A two-helix minibinder against a zeta toxin domain-containing protein

The binder covered a helical surface on a zeta toxin domain-containing protein from Pseudomonadota, where isoleucine, leucine and phenylalanine side chains lay among lysines and glutamates. Every structure and binding outcome described here was predicted by computer, and none was measured.

Target sequence: MPDKQIHIIAGPNGSGKTSHARITLLPDFLSSNEFVNADEIAKILSPKNPEKSAIEAGRLMLKKMKFLVDNKISFALETTLSARIYFDFIRKAQKCGYRINLIFLKLANAKLAQERVATRVSKGGHNIEPDVIRRRFQRGLDNLKDYLKIVDTAIIYEASGLELIEIARKNKNKTIVINENLWEKIYA

Starting binder sequence: SIREILFKLSQAMDILLNMKNILLAIRKKNPDDDDMVKEINKDIDIIDKALSDLQKEYDKYAKKLQ

The two are predicted to dock like this:
């Protein structure tokens, strides 16, 4: 087995990435390893308007992840997968001997993501325009298909309800589909 | 609660201190790369300002426990 791993915890805003990772999916791993999140860095740098620091936070996150890889340190990262900037990073980490494990938390539709973001905004969180949420939701699903081609392992969950429901898992070139109906919606 | 706020502020400062230490290590390894050093110094200045702001917030809430 490779000594070093990167866990990518992915999904749209409102999918519960941080909570599910810390409580259910990776509690033991995260007790001893870092959990990197550009949105968290942006919020720390500019608490009232994280978007002012979004570019800087992304740059800092990439510098940190490169440092971790160069020093053979395992870690997890949180992302919406709406951007394609992690493709080059994943391939470089694999060349350094890292195993890349993707966990994707799917929501049933963009409306649910919009509702969960709106709830967060009413509690003082960052606002995102509904059309932007819808486009990023779809882009994350589209990018998921491409990220699945390059990662070493993957598990896809339906995260719309109280419990995570496993849709499918991938190990190298083998995909095992657990829920056919939900799997078809990913590729629809 | 005030204790939860202090805990979260401390965690944020720890995240920024870790990032600053990483930037210092990268700068030390690449002293002759002028563009990288300039960018890193700018990043460190941003982090130091945020650390100062967090410390001020921390001190404000810590006084409420006294």
């Amino acid at each position: 087995m490779p000594d070093k791993q990167i866990h990518i915890i992915a999904g749209p805003n409102g999918s519960g990435k941080t909570s599910h990772a810390r409580i259910t999916l990776l509690p033991d791993f995260l007790s001893s390893n870092e959990f990197v999140n550009a949105d968290e860095i942006a919020k720390i740098l500019s608490p009232k308007n994280p978007e002012k620091s979004a570019i800087e936070a992304g740059r800092l996150m990439l510098k940190k992840m490169k440092f971790l890889v160069d020093n053979k340190i395992s870690f997890a990262l949180e992302t919406t997968l709406s951007a394609r900037i992690y493709f080059d990073f994943i391939r470089k980490a694999q060349k350094c001997g890292y195993r890349i494990n993707l966990i994707f938390l799917k929501l049933a539709n963009a409306k649910l993501a919009q509702e969960r973001v709106a709830t967060r905004v009413s509690k003082g969180g960052h606002n995102i325009e509904p059309d932007v949420i819808r486009r990023r939701f779809q882009r994350g699903l589209d990018n998921l298909k491409d990220y699945l081609k390059i990662v070493d392992t993957a598990i896809i969950y339906e995260a719309s309800g109280l419990e995570l429901i496993e849709i499918a898992r991938k190990n190298k070139n083998k995909t095992i589909v657990i829920n056919e109906n939900l799997w078809e919606k990913i590729y629809a | 609660s005030i204790r939860e706020i202090l805990f979260k502020l401390s965690q944020a400062m720890d995240i920024l201190l870790n990032m600053k230490n990483i930037l210092l290590a990268i700068r030390k390894k690449n002293p002759d790369d002028d563009d990288m050093v300039k960018e890193i110094n700018k990043d460190i200045d941003i982090i130091d300002k945020a650390l100062s702001d967090l410390q001020k917030e921390y001190d404000k809430y810590a006084k409420k426990l006294q």

The starting design served as the first lead, and each variant was made from the current lead and compared with it. Swaps always refer to binder residues.

The first variant carried N18R and M19L in helix 1 and A50G in helix 2. N18 had hydrogen-bonded to target K64, M19 had rested against target L60 and K64, and A50 had grazed target L45. In silico the variant roughly matched the lead and was not kept. R18 had no steady partner, while L19 met target I41 and K64 and binder I47 reached target L60, so new packing may have offset the lost bond.

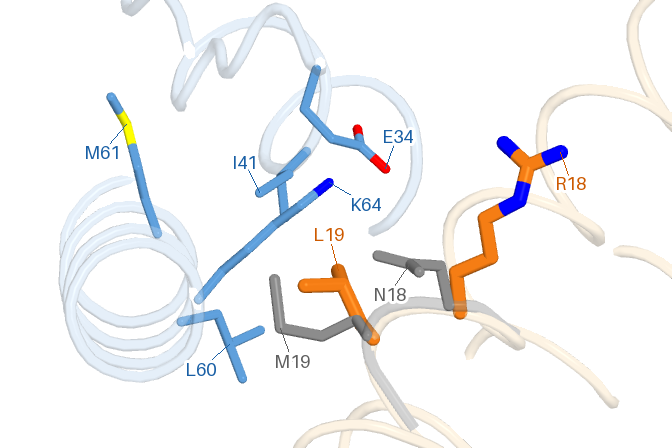
M19L and N18R beside target E34, I41, L60, M61 and K64, with old side chains gray, new ones orange and target residues blue. Dashes in these pictures mark polar contacts in a single prediction; the discussion ignores those that don't recur across predictions.

Next came N18Q, E39L and D43N. N18 had bonded to target K64, and the two helix 2 acids had each formed salt bridges with target R59 and K63. This variant underperformed badly in silico. It could not be placed reliably on the target, plausibly because neither leucine nor asparagine supplies a negative charge for that basic patch.

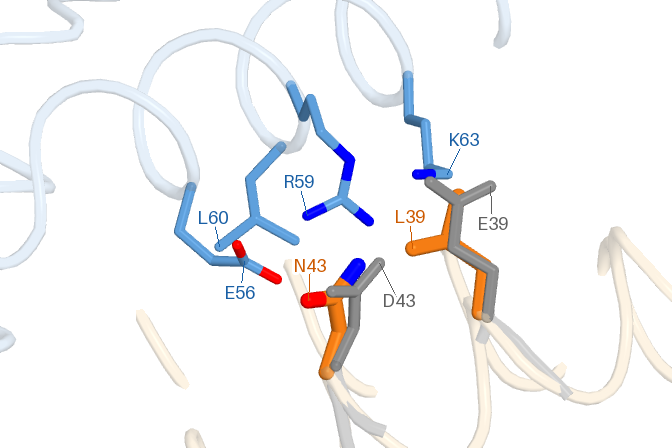
D43N and E39L laid onto the lead's pose, with target E56, R59, L60 and K63.

N18R, D43E and A50K changed the residues facing target K64, the basic patch and target L45, respectively. The computed result was a large underperformance, with no dependable binding pose. Glutamate keeps the charge of aspartate but is one carbon longer, so reach may matter at 43, although the other swaps could also have been responsible.

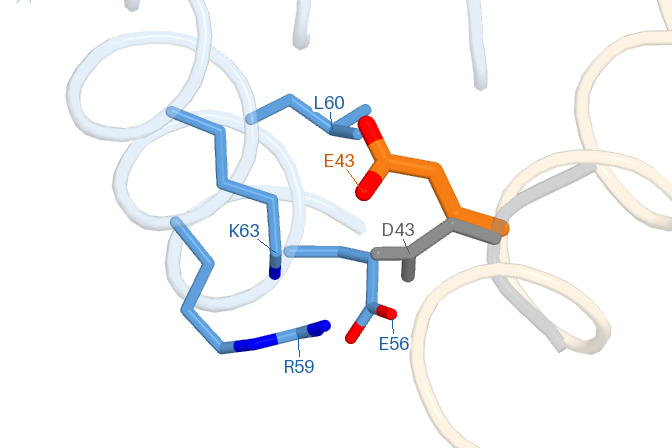
D43E overlaid on the lead's pose, near target E56, R59, L60 and K63.

L16Y, N18W and A50W put aromatic rings where the binder had touched target I44, K64 and, faintly, L45. The variant underperformed by a wide margin in silico, and its placement was uncertain. Three large rings may have been more than the interface could accommodate.

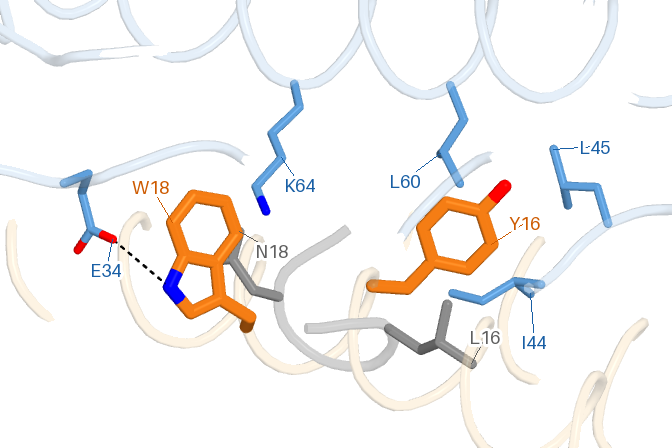
N18W and L16Y with target E34, I44, L45, L60 and K64.

Another variant combined A12Y, N18Q and I46V, whose original residues had contacted target I44, K64 and E56, in that order. It underperformed in silico. Y12 stayed on target I44, Q18 hydrogen-bonded to target E34 and K64, and V46 lay against target L45. Binder I15 lost target E40, suggesting a shift in packing that the extra hydrogen bond did not repay.

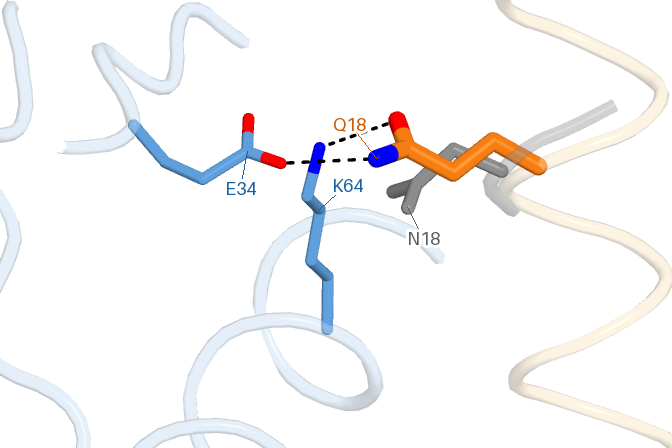
N18Q with target E34 and K64.

L16F, I26L and D43N followed. L16 had sat against target I44, I26 against target F67, and D43 against target L60 beside its salt bridges. In silico the variant underperformed heavily and found no convincing pose. Asparagine is close to aspartate in shape, making the lost charge a suspect, though both hydrophobic contacts had changed too.

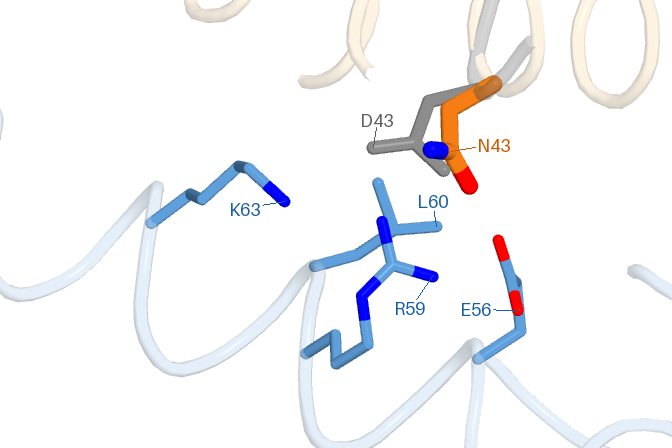
D43N superimposed on the lead's pose, with target E56, R59, L60 and K63.

L16K, I22V and D43R altered the contact with target I44, the packing of I22 against target K64 and F67, and an acid at the basic patch. The modelled underperformance was large, and no reliable complex emerged. Arginine might have suited nearby target E56, but it also faced likely repulsion from target R59 and K63, while K16 brought charge to a nonpolar spot.

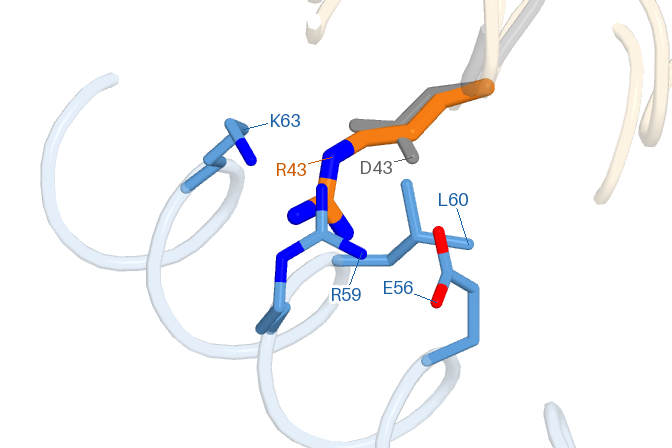
D43R laid onto the lead's pose, among target E56, R59, L60 and K63.

In the variant with A12V, L16T and K42A, the first two positions had shared target I44, and K42 had lacked a steady partner. It underperformed sharply in silico. V12 and T16 both still touched target I44, but binder I15 lost target E40. The contacts explain little of so large a drop; valine and threonine branch near the backbone and may have weakened helix 1.

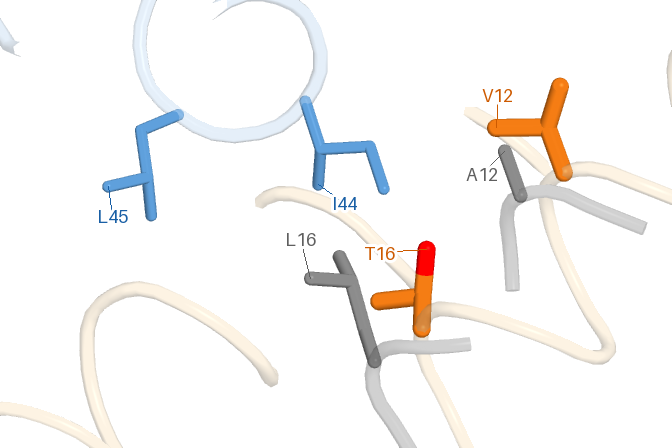
L16T and A12V with target I44 and L45.

N18K, E39W and L54Y replaced the hydrogen-bond partner of target K64, an acid bridging target R59 and K63, and a helix 2 leucine that brushed target I44. The lead far outperformed this variant in silico. K18 made no steady contact, and W39 leaned on target R59 with the salt bridges gone. Y54 met target I44 and hydrogen-bonded to its backbone, but binder A12 and I15 lost target I44 and E40, respectively. The losses apparently outweighed the new bond.

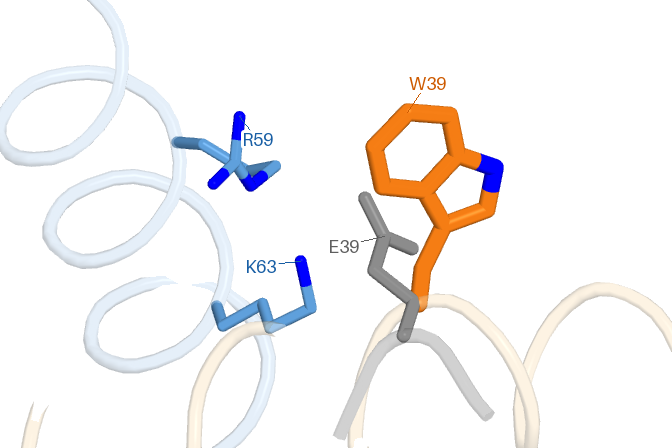
E39W with target R59 and K63.

D43E and A50G were then combined with K64M. D43 had paired with the basic patch and A50 had skimmed target L45, while the binder's own K64, in helix 2, had no steady target contact. The variant underperformed greatly in silico, with no trustworthy pose. A second such result with glutamate added to the suspicion that charge alone was not enough at 43.

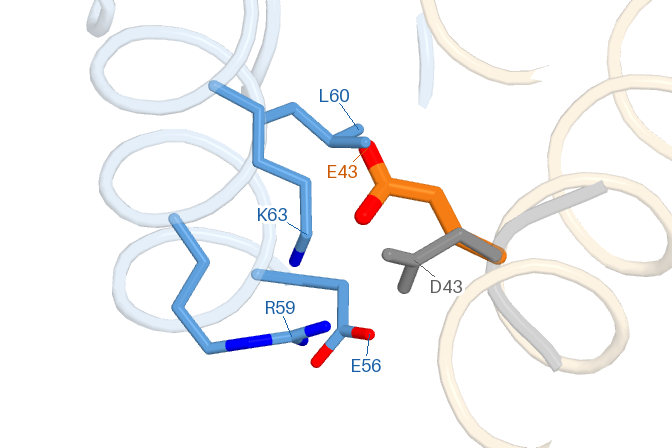
D43E set on the lead's pose, beside target E56, R59, L60 and K63.

The next swaps were I22L, A25F and L54Y. I22 had lain against target K64 and F67, while A25 and L54 had only brushed target F67 and I44, respectively. In silico this set underperformed severely. L22 kept both partners, F25 met target F67, and Y54 again bonded to the backbone of target I44. Binder N18 lost its hydrogen bond, and A12 and I15 lost the same contacts as in the earlier Y54 variant, hinting that the tyrosine displaced helix 1.

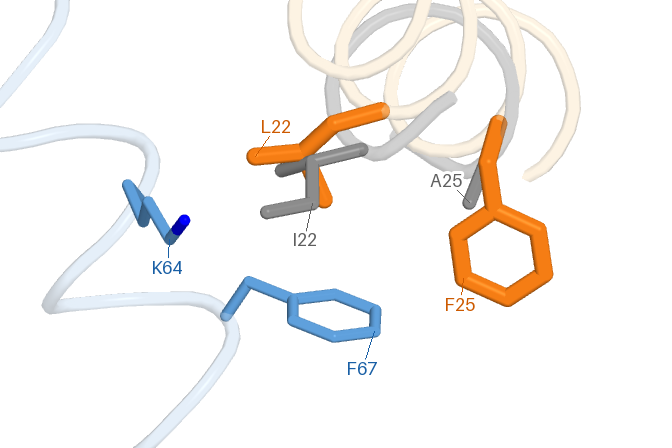
I22L and A25F with target K64 and F67.

A12L, A25V and K42E enlarged the alanines on target I44 and near target F67, and reversed a charge that had no steady partner. The variant underperformed the lead in silico. L12 rested on target I44, V25 on target F67, and E42 remained free, so the contacts offered no clear explanation.

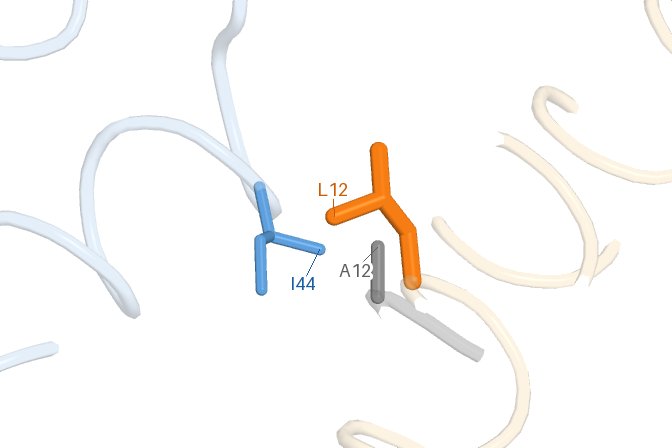
A12L with target I44.

I22L, L23F and D43E came together next. I22 had touched target K64 and F67, L23 in helix 1 had just reached target L60 and K63, and D43 had bridged to the basic patch. A large underperformance followed in silico, and the pose was unresolved. D43E was the swap shared with two similar results, though it was never tested alone.

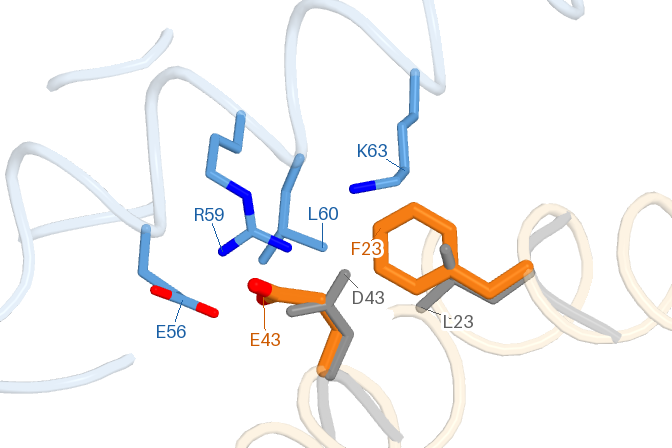
D43E and L23F laid onto the lead's pose, with target E56, R59, L60 and K63.

A12F, I22L and A50F changed residues lying on target I44, on target K64 and F67, and at the edge of target L45, respectively. The variant underperformed by a long way in silico and could not be positioned with confidence. Rings in place of two alanines may have held the helices off the surface.

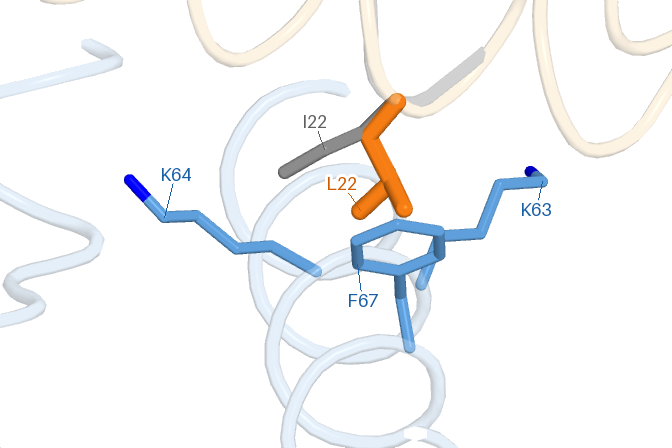
I22L overlaid on the lead's pose, with target K63, K64 and F67.

M19K, I26F and D43S replaced the methionine on target L60 and K64, the isoleucine on target F67 and the bridging aspartate. In silico the variant underperformed steeply, without a credible pose. Adding a positive charge and removing a negative one probably suited this lysine-rich surface poorly.

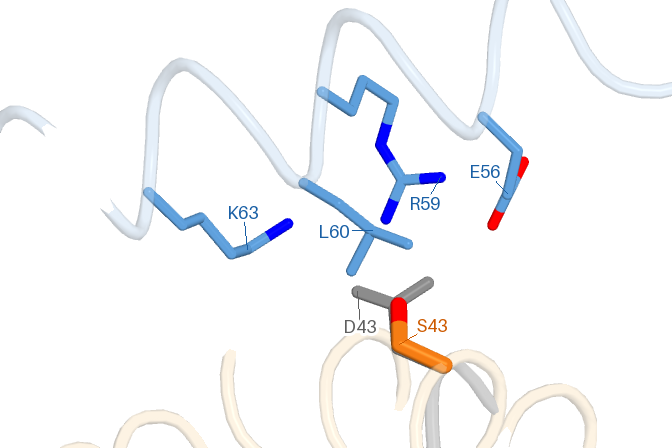
D43S superimposed on the lead's pose, near target E56, R59, L60 and K63.

A12D, L23F and A50G were also made on the starting design, where A12 had touched target I44, L23 had grazed target L60 and K63, and A50 had grazed target L45. This variant outperformed the lead in silico and replaced it, carrying all three swaps forward. F23 now packed against target L60 and K63, D12 stayed on target I44, and G50 remained marginal. Binder M19 gained target I41 and binder K29 hydrogen-bonded to target N71, though binder E39 lost its bridge to target R59. The ring plausibly filled space that leucine had left open, but no swap was isolated, and F23 had not rescued the variant containing I22L and D43E.

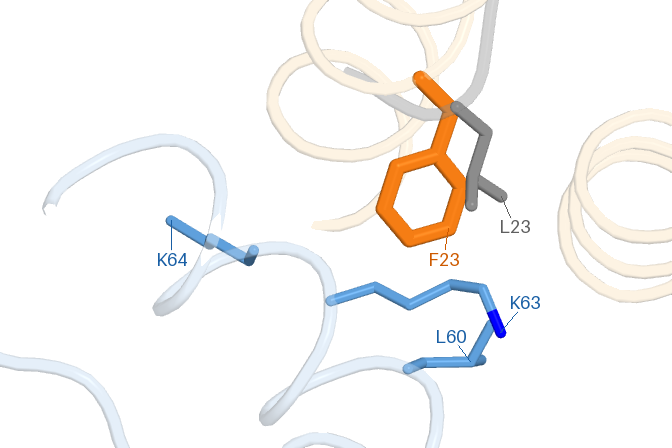
L23F with target L60, K63 and K64.

N18R, M19L and K64M were made on the current lead. There N18 had bonded to target K64, M19 had touched target I41 and L60, and binder K64 had no steady partner. The variant outperformed that lead in silico, and all three swaps were kept. L19 settled against target M61 and K64, binder I46 gained contact with target E56, and neither R18 nor M64 held a steady target contact. N18R and M19L had made no net difference alongside A50G earlier, so the gain may have depended on D12 or F23, or on K64M in a way the contacts did not reveal.

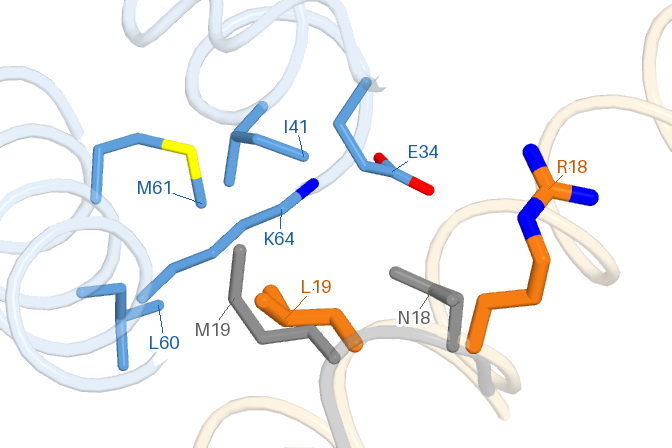
M19L and N18R with target E34, I41, L60, M61 and K64.

That variant was the best overall. With A12D, N18R, M19L, L23F, A50G and K64M, it outperformed the starting design in silico and had a confidently predicted interface.

Final binder sequence: SIREILFKLSQDMDILLRLKNIFLAIRKKNPDDDDMVKEINKDIDIIDKGLSDLQKEYDKYAKMLQ

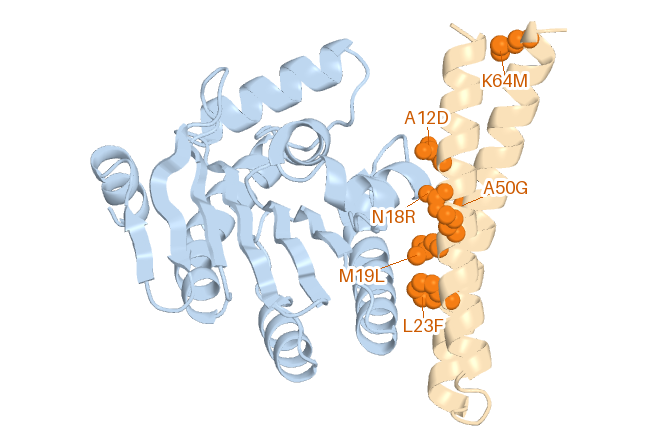
The whole final complex, with the target pale blue, the binder pale orange and side chains that differ from the start as orange spheres.

Taken together, the predictions favored a hydrophobic stripe along binder helix 1: I15 and L16 on target I44, L19 on target M61 and K64, an aromatic F23 on target L60 and K63, and I22, A25 and I26 around target F67. The target's lysines served as packing surfaces as well as charges, as their long carbon chains allow. Aspartate was accepted at binder position 12, and the hydrogen bond from position 18 was dispensable.

On helix 2, the predictions favored acids at 39 and 43, both paired with target K63, and I46 against target L45 and E56. Aspartate at 43 appeared especially hard to replace, since every variant with glutamate, asparagine, serine or arginine there lacked a reliable pose. They disfavored larger hydrophobic residues at 12 and 25, anything tried that was bigger than alanine at 50, tyrosine at 54, and the tested replacements of L16, I22, I26 and E39. Because the swaps always came in groups, each of these preferences was inferred from combinations.